Biochemist: The target is peptide-methionine (R)-S-oxide reductase, an enzyme that repairs oxidized methionine. Its sequence is: MNTKKLTPEQHHILEEKGTEPPFSGTLLHNTKKGTYRCAACGNEIFSSDTKFDSDCGWPSFSDAKKGSIKLSEDNSLGIKRIEVTCTHCGGHLGHLFDDGPKPTGKRYCINSLAMEFKEKK

The starting antibody Fv, numbered sequentially along each chain, is: VH: EVQLVQSGAEVKKPGASVKVSCKASGYTFTDYVIHWVRQAPGQGLEWIGGINPHDGATIYRRKFQGRVTMTADTSTSTVYMELSSLRSEDTAVYYCARLSVAGMDYWGQGTLVTVSS VL: DVQVTQSPSSLSASVGDRVTITCRSSQSFIKSFAPNLLSWYLHKPGKAPQLLIYEISRRLSGVPDRFSGSGSGTDFTLTISSLQPEDFATYYCMQISQVPYTFGQGTKVEIK

Here is the predicted structure of the unmutated complex.
């Protein structure tokens, strides 16, 4: 059994670089303590400690675990954005913006479908 | 097979309320948001709002805020839209639709609501 | 709120014609996390709307190759390369890049 038991929608996000509609994600309003992992490979990417409510309609994080993500320029829609991908599998997670809270100033805007949550017990 | 089956046509007087049901089958109910869209006679499609059955969160178009309530019953895989203080301009066919990454990919058959004195 | 406006409101065409419908948004979605969530629907009387194109240009599985979508910024286009008898319908663009979600007013494609 590999982590590629992805739903067609998870595959659309992680493999095809799609974006879920705003306010559609099951993790959007999750307030439980724990870790957010890449849905494709299980790599730990975000802590619940860094999750914040941005009102943008997608899960938002102020920071990622060191070495868990790769950032790259994304010009695919005729606009410049910074893509966030998983370092282990290369799966598309979302985009990075510079309008986040202090001290990082970063907002990682991430598809709920790209993540699985593991609650801390 | 994904299906959304809506309750039957309703005739209401101005000032009343209507509650339309939308029963989902063929997929995991709590994995997808359900939205409501209406079409008044001779008009285009108008988005009303949506509900996430996973946590019950709702979003409503501002013009319906205060008159619309959406609920979900996970035990029956059914969403409901209640519209209150009905006016003649609320006469329309009301659709529920499932929202996926591909957009509104499955729709109910529609429910005609007629508001007349 | 973002309005989307279709052009034309209606058109007459013959089987085999190339048909182009445009959708223009009142604002760019450039600052949205999801600036590409523009879709096209087909709607026939007495039936529910039917999704054709999503994410500007992606064809839903089962939709014939004659349907294509394109565009960026504020301008989007649905093209039917060779109109078929079953394509006479009203077409709607819809944006879900930001709330409130909005439809265009519709374009009725009629037989000439």
């Amino acid at each position: 059994m590999n982590t590629k038991k992805l739903t067609p929608e998870q595959h659309h996000i992680l493999e095809e670089k799609g974006t879920e509609p705003p306010f559609s994600g099951t993790l959007l309003h999750n307030t439980k303590k724990g870790t957010y992992r890449c849905a494709a490979c299980g790599n730990e990417i975000f802590s619940s400690d860094t999750k914040f409510d941005s009102d943008c309609g997608w899960p938002s994080f102020s920071d990622a675990k060191k070495g868990s993500i790769k950032l790259s320029e994304d010009n695919s829609l005729g606009i410049k954005r910074i893509e966030v991908t998983c370092t282990h599998c290369g799966g598309h997670l979302g985009h990075l913006f510079d309008d986040g809270p202090k001290p990082t100033g970063k907002r990682y805007c991430i598809n709920s479908l790209a993540m699985e949550f593991k609650e801390k017990k | 097979e994904v299906q959304l089956v809506q309750s039957g046509a309703e005739v209401k007087k101005p000032g009343a309320s209507v509650k339309v049901s939308c029963k989902a089958s063929g997929y995991t109910f709590t994995d997808y948001v359900i939205h409501w869209v209406r079409q008044a006679p001779g008009q285009g499609l108008e988005w009303i709002g949506g509900i996430n059955p996973h946590d019950g969160a709702t979003i409503y178009r501002r013009k319906f805020q205060g008159r619309v309530t959406m609920t979900a019953d996970t035990s029956t895989s059914t969403v409901y839209m209640e519209l209150s203080s009905l006016r003649s301009e609320d006469t329309a066919v009301y659709y529920c639709a499932r929202l996926s990454v591909a957009g509104m990919d499955y729709w109910g058959q529609g429910t005609l609501v007629t508001v007349s004195s | 709120d973002v309005q989307v406006t279709q052009s034309p409101s209606s058109l007459s065409a013959s089987v085999g014609d190339r048909v182009t419908i445009t959708c223009r948004s009142s604002q760019s979605f450039i600052k949205s996390f999801a600036p590409n969530l523009l879709s096209w629907y087909l709607h026939k009387p007495g039936k529910a709307p039917q999704l054709l194109i999503y994410e500007i240009s992606r064809r839903l599985s089962g939709v014939p190759d004659r349907f294509s979508g394109s565009g960026s910024g504020t301008d989007f286009t649905l093209t039917i390369s060779s109109l078929q008898p079953e394509d006479f319908a009203t077409y709607y663009c819809m944006q879900i890049s930001q709330v409130p979600y909005t439809f265009g007013q519709g374009t009725k494609v009629e037989i000439k």

What is the site like?

Structural biologist: It includes a helix bearing Glu9, His12 and Glu16, a loop from Thr19 to His29, and a largely nonpolar patch around Trp58, Phe97 and Cys109, with Leu77, Ile79 and Arg81 nearby. Antibody residues are labelled heavy or light; the rest are the target's. Every structure and outcome here is a computed prediction, not an assay result. Each variant is compared with the template, the best design so far.

Biochemist: What do light Phe33Pro and light Asn36Arg do together?

Structural biologist: Light Phe33 nestles among Thr19, Trp58, Gly94, His95, Phe97, Cys109 and Asn111, with a backbone hydrogen bond to Arg81, and light Asn36 rests on Leu77. Predicted binding is about unchanged. Proline keeps only Trp58, Phe97 and Cys109, arginine grazes Leu77, and heavy Ala57 gains contact with His29. The phenyl ring may contribute less than its contacts suggest.

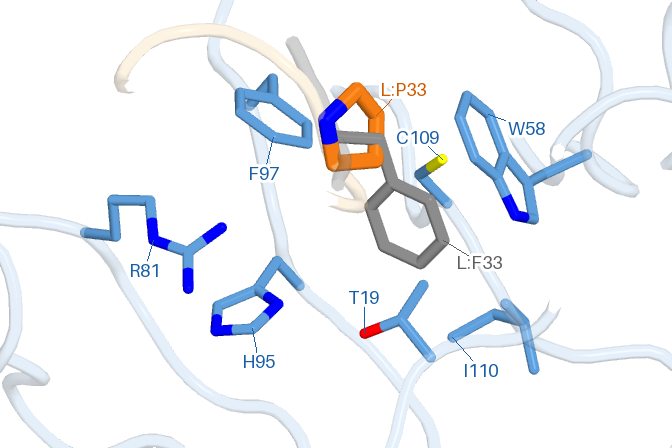
Light Phe33Pro near Trp58, Phe97 and Cys109, with the old side chain gray, the new one orange and target residues blue. These views use one predicted model apiece and draw its polar contacts as dashes; only those that persist from model to model count as bonds in the text.

Biochemist: And light Phe33His alone?

Structural biologist: It replaces the same ring in that patch, and modelled binding stays level. Histidine retains Trp58, Cys109 and the backbone bond to Arg81, so a smaller, more polar ring seems tolerated.

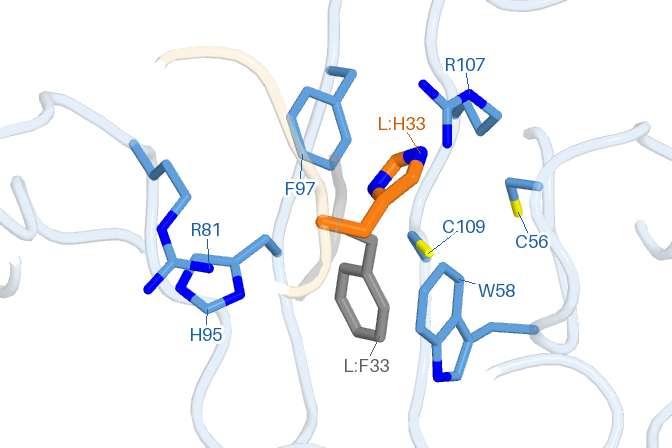
Light Phe33His beside Trp58, Arg81 and Cys109.

Biochemist: What about heavy Asp55Gln with light Arg58Tyr?

Structural biologist: Heavy Asp55 skims His29, while light Arg58 lies against His12 and forms a salt bridge with Glu16. The pair is predicted to weaken binding. Glutamine meets His29 and hydrogen-bonds to the Thr26 backbone, but heavy His54 loses Thr26, and tyrosine keeps His12 without the salt bridge. Either mutation could be responsible.

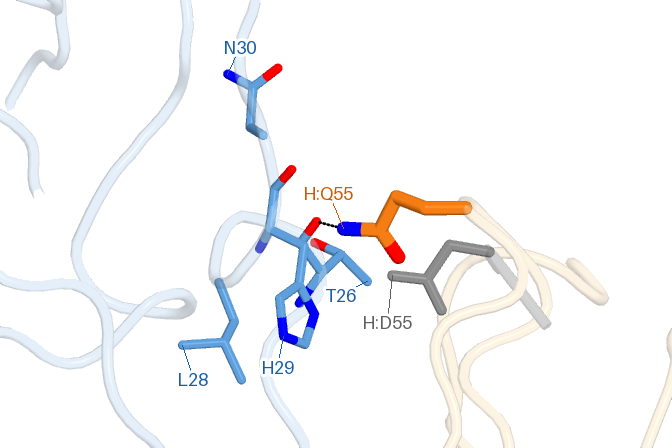
Heavy Asp55Gln near Thr26 and His29.

Biochemist: Light Leu37Asn with light Arg58Trp?

Structural biologist: Light Leu37 sits against Pro21, and light Arg58 engages His12 and Glu16. Binding is predicted to weaken. Asparagine only brushes Thr19 and Pro21, and tryptophan hardly reaches Glu16. Looser packing at either position could explain it.

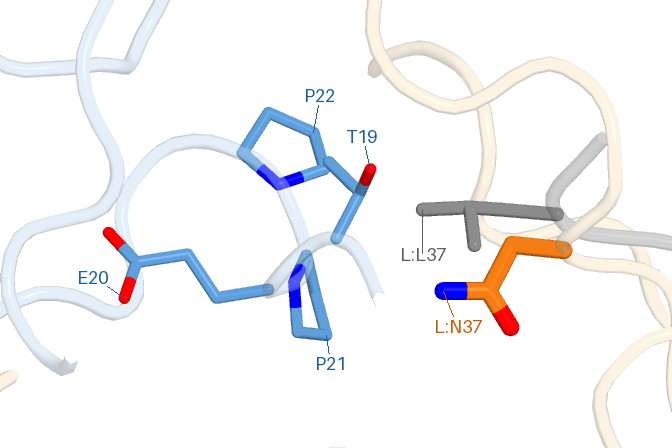
Light Leu37Asn beside Thr19 and Pro21.

Biochemist: What does heavy Asp55Ser do?

Structural biologist: The aspartate has just that glancing contact with His29, and replacing it makes little difference to predicted binding. Serine is similarly peripheral, while heavy Ala57 settles against His29. The negative charge appears dispensable.

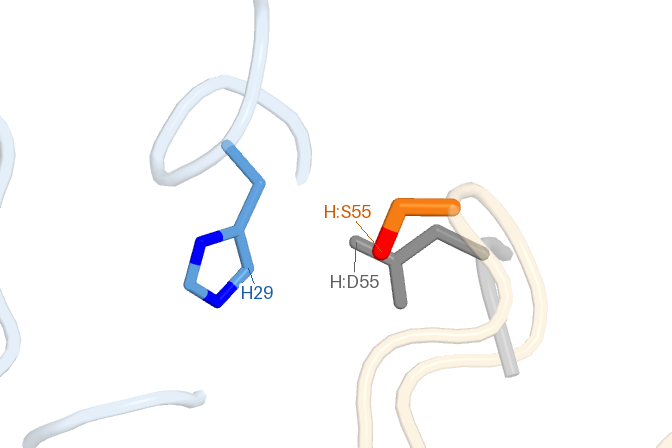
Heavy Asp55Ser near His29.

Biochemist: Suppose light Phe33Tyr accompanies light Asn36Val.

Structural biologist: The old residues occupy the Trp58 patch and touch Leu77, respectively. This variant is predicted to weaken binding greatly. Tyrosine merely skirts Arg81 and Phe97, valine grazes Leu77, and light Leu37 loses Pro21, though light Pro35 gains Thr19. Perhaps the added hydroxyl does not fit, or the branched valine reshapes the loop; the two cannot be separated.

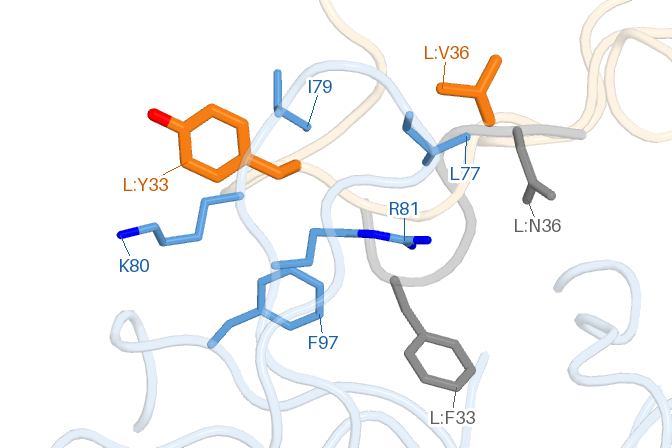
Light Phe33Tyr and light Asn36Val near Leu77, Arg81 and Phe97, with the old binder laid onto the new pose.

Biochemist: How about heavy Asp55Thr with light Ala34Val?

Structural biologist: Heavy Asp55 lies at the edge by His29, whereas light Ala34 fits against Thr19 and Trp58. Predicted binding weakens sharply, and no reliable pose emerges from which to read contacts. Since heavy position 55 accepts serine, I suspect valine is too bulky for alanine's space, but neither mutation appears alone.

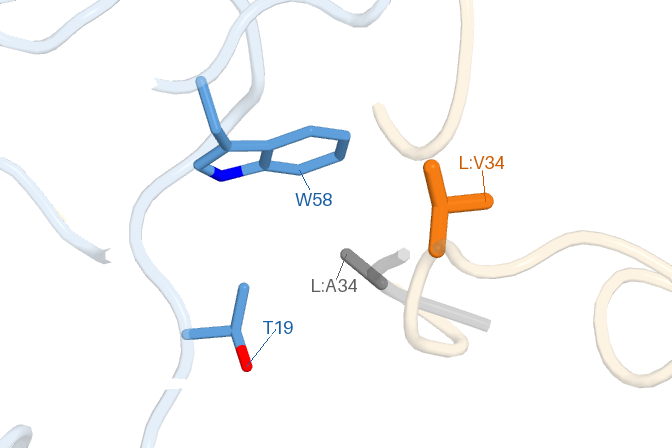
Light Ala34Val with Thr19 and Trp58.

Biochemist: And heavy Asn52Leu with light Ile30Leu?

Structural biologist: Heavy Asn52 lightly touches Phe23, Ser24 and Gly25, and light Ile30 leans on Ile79. Together the mutations are predicted to strengthen binding, so both enter the template. Heavy Leu52 brushes Ser24, Gly25 and Thr26, light Leu30 keeps Ile79, and light Arg58 loses its salt bridge. These contacts do not explain the gain, but they suggest that bridge is not essential.

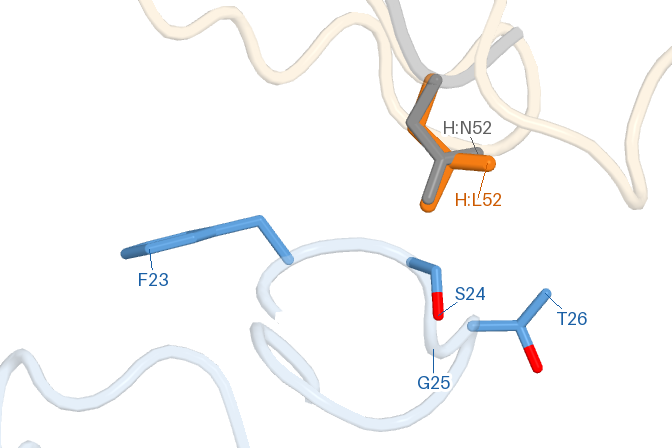
Heavy Asn52Leu beside the loop from Phe23 to Thr26.

Biochemist: What follows from heavy Ala57His and light Phe33Ser?

Structural biologist: Heavy Ala57 scarcely reaches His29, and light Phe33 now contacts Thr19, Trp58, His95, Phe97 and Cys109. Computed binding holds steady. Histidine rests against His29, while serine keeps only Trp58 and the backbone bond to Arg81. A gain may offset a loss, or both may matter little. Neither mutation is kept.

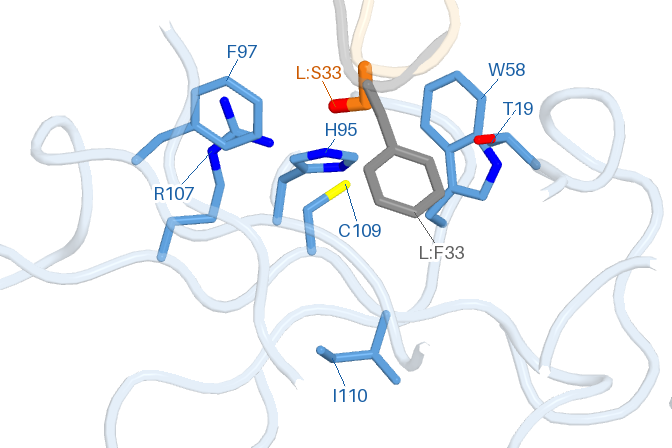
Light Phe33Ser near Trp58, Phe97 and Cys109.

Biochemist: What about heavy Ser100His?

Structural biologist: The serine makes faint contact with Glu9 and Pro21. Histidine is predicted to weaken binding. It presses against Glu9, but neighbouring heavy Val101 loses its backbone hydrogen bond to that glutamate, suggesting that the larger side chain disturbs the loop's fit.

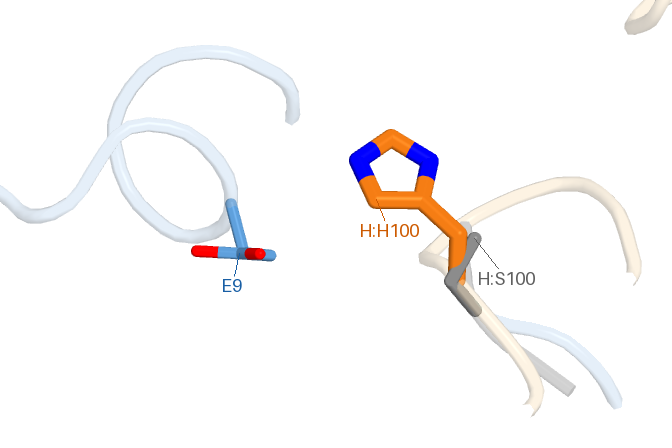
Heavy Ser100His next to Glu9.

Biochemist: And heavy Ser100Lys?

Structural biologist: Replacing the same serine by Glu9 again weakens predicted binding. Lysine forms a salt bridge with Glu9, and light Arg58 regains its own with Glu16, yet heavy Val101 loses both its backbone bond and its contact with Glu20. Charge pairing apparently fails to repay the cost of bulk here.

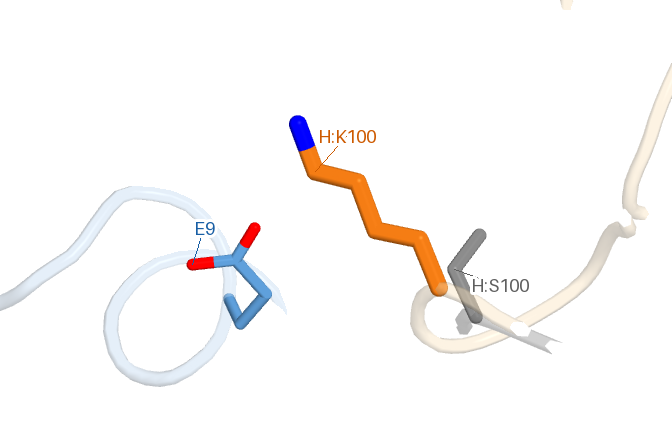
Heavy Ser100Lys next to Glu9.

Biochemist: How does heavy Val33Thr fare?

Structural biologist: The valine lies against Ser24. The mutation is predicted to strengthen binding and joins the template. Threonine keeps that contact with nearly the same shape. Its hydroxyl may suit the polar serine better than a methyl does, although no new hydrogen bond appears.

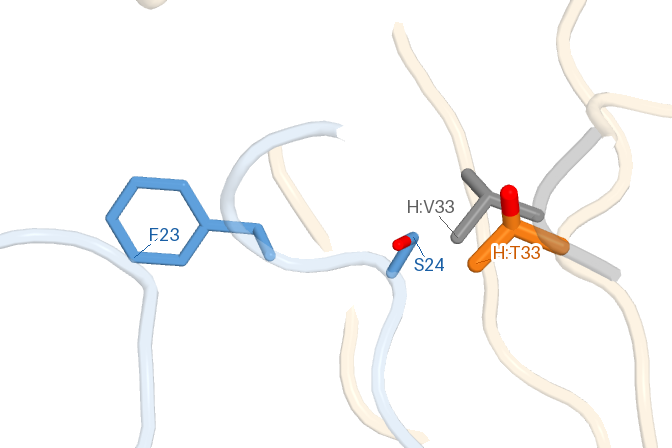
Heavy Val33Thr beside Phe23 and Ser24.

Biochemist: Heavy Tyr32Phe with light Ser32Tyr?

Structural biologist: Heavy Tyr32 rests on Glu9 and hydrogen-bonds to it, while light Ser32 skims Arg81. Predicted binding hardly moves, and the template stays. Phenylalanine still touches Glu9 without the bond, the new tyrosine only skims Arg81, and light Leu37 loses Pro21. That hydrogen bond may be worth little.

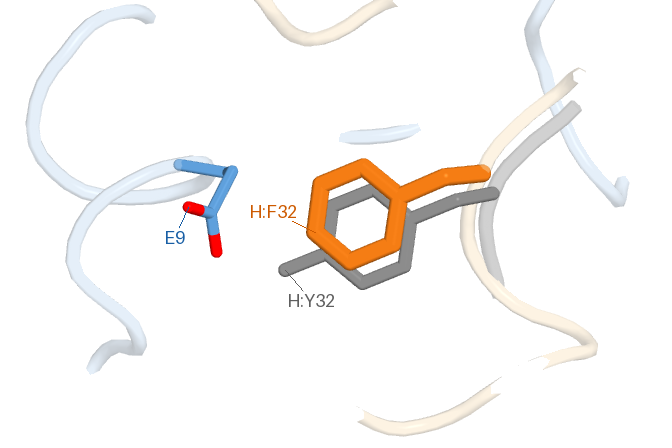
Heavy Tyr32Phe near Glu9.

Biochemist: What happens with heavy Leu52Ser and light Leu37Arg?

Structural biologist: In this template heavy Leu52 contacts Thr26, and light Leu37 contacts Pro21. A large weakening of binding is predicted. Serine has no lasting contact, arginine keeps Pro21 and hydrogen-bonds to the Thr19 backbone, and heavy Val101 loses Glu20. Lost nonpolar packing or a partly buried charge could each be costly.

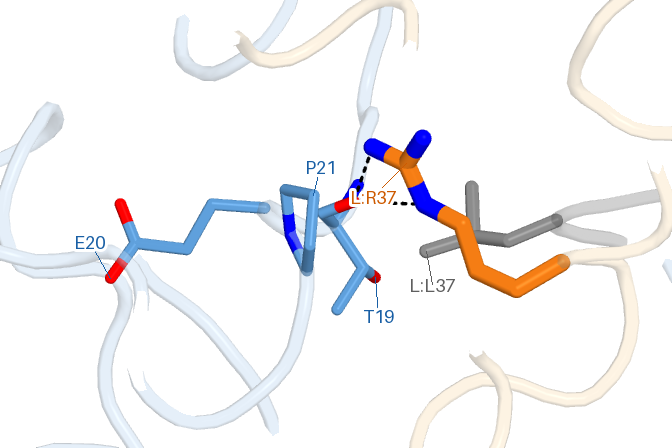
Light Leu37Arg beside Thr19, Glu20 and Pro21.

Biochemist: And light Lys31Asn?

Structural biologist: The lysine just grazes Ile79. Modelled binding is much the same, so the mutation is not kept. Asparagine makes no consistent contact, as befits a position on the rim.

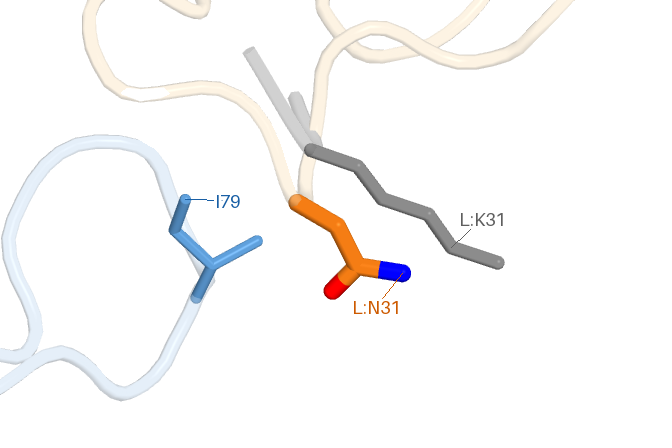
Light Lys31Asn near Ile79.

Biochemist: What about heavy Ala102Tyr with light Tyr101Phe?

Structural biologist: Heavy Ala102 has no stable contact, while light Tyr101 lies on Pro22 and hydrogen-bonds to its backbone. The pair is predicted to strengthen binding and is carried forward. Heavy Tyr102 reaches Glu9, and light Phe101 keeps Pro22 without the bond. Light Phe33 gains Asn111 and light Pro35 gains Arg81, while heavy Leu52 loses Thr26 and light Leu37 loses Pro21. New packing on the helix may help, but neither mutation can take the credit alone.

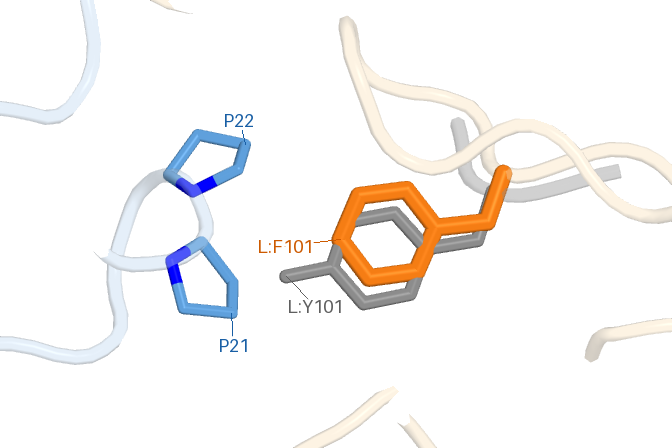
Light Tyr101Phe beside Pro21 and Pro22.

Biochemist: Which design is best overall?

Structural biologist: That one, carrying heavy Val33Thr, Asn52Leu and Ala102Tyr, and light Ile30Leu and Tyr101Phe. It is predicted to bind far more strongly than the start, with a confidently modelled interface. Its sequence is: VH: EVQLVQSGAEVKKPGASVKVSCKASGYTFTDYTIHWVRQAPGQGLEWIGGILPHDGATIYRRKFQGRVTMTADTSTSTVYMELSSLRSEDTAVYYCARLSVYGMDYWGQGTLVTVSS VL: DVQVTQSPSSLSASVGDRVTITCRSSQSFLKSFAPNLLSWYLHKPGKAPQLLIYEISRRLSGVPDRFSGSGSGTDFTLTISSLQPEDFATYYCMQISQVPFTFGQGTKVEIK

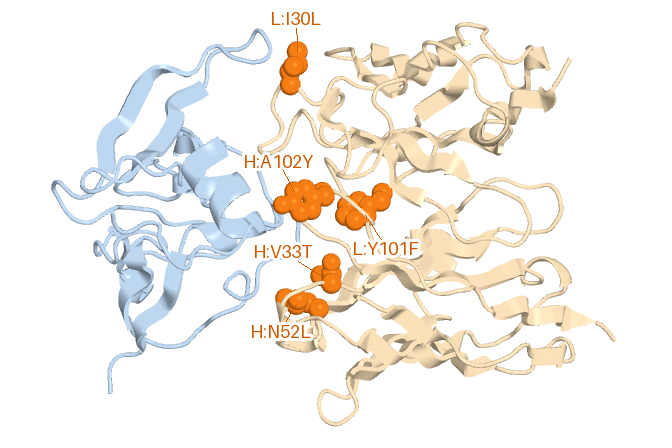
The final complex, with the target pale blue, the binder pale orange and side chains that differ from the start as orange spheres.

Biochemist: So what does this target want from a binder?

Structural biologist: The predictions favor a nonpolar surface along Pro21, Pro22 and Phe23, supplied by heavy Ile59 and Leu99 and light Ile96, Val99 and Phe101, though only the last of these positions is varied. Beside Ser24 they favor threonine at heavy 33, the one gain traced to a single mutation. At the helix they favor a small heavy Ser100, with heavy Val101 against Glu9, His12 and Glu20 and an aromatic ring at heavy 32. Tyrosine at heavy 102 and leucines at heavy 52 and light 30 are supported only through paired mutations.

At the Trp58 patch, light Phe33 and Ala34 supply the contacts, although smaller residues are tolerated at light 33. The predictions argue against histidine or lysine at heavy 100. Less certainly, because the mutations come in pairs, they discourage tyrosine at light 33, valine at light 34 or 36, polar or charged residues at light 37, and aromatics at light 58. Overall, they appear to favor a good fit over extra hydrogen bonds or salt bridges.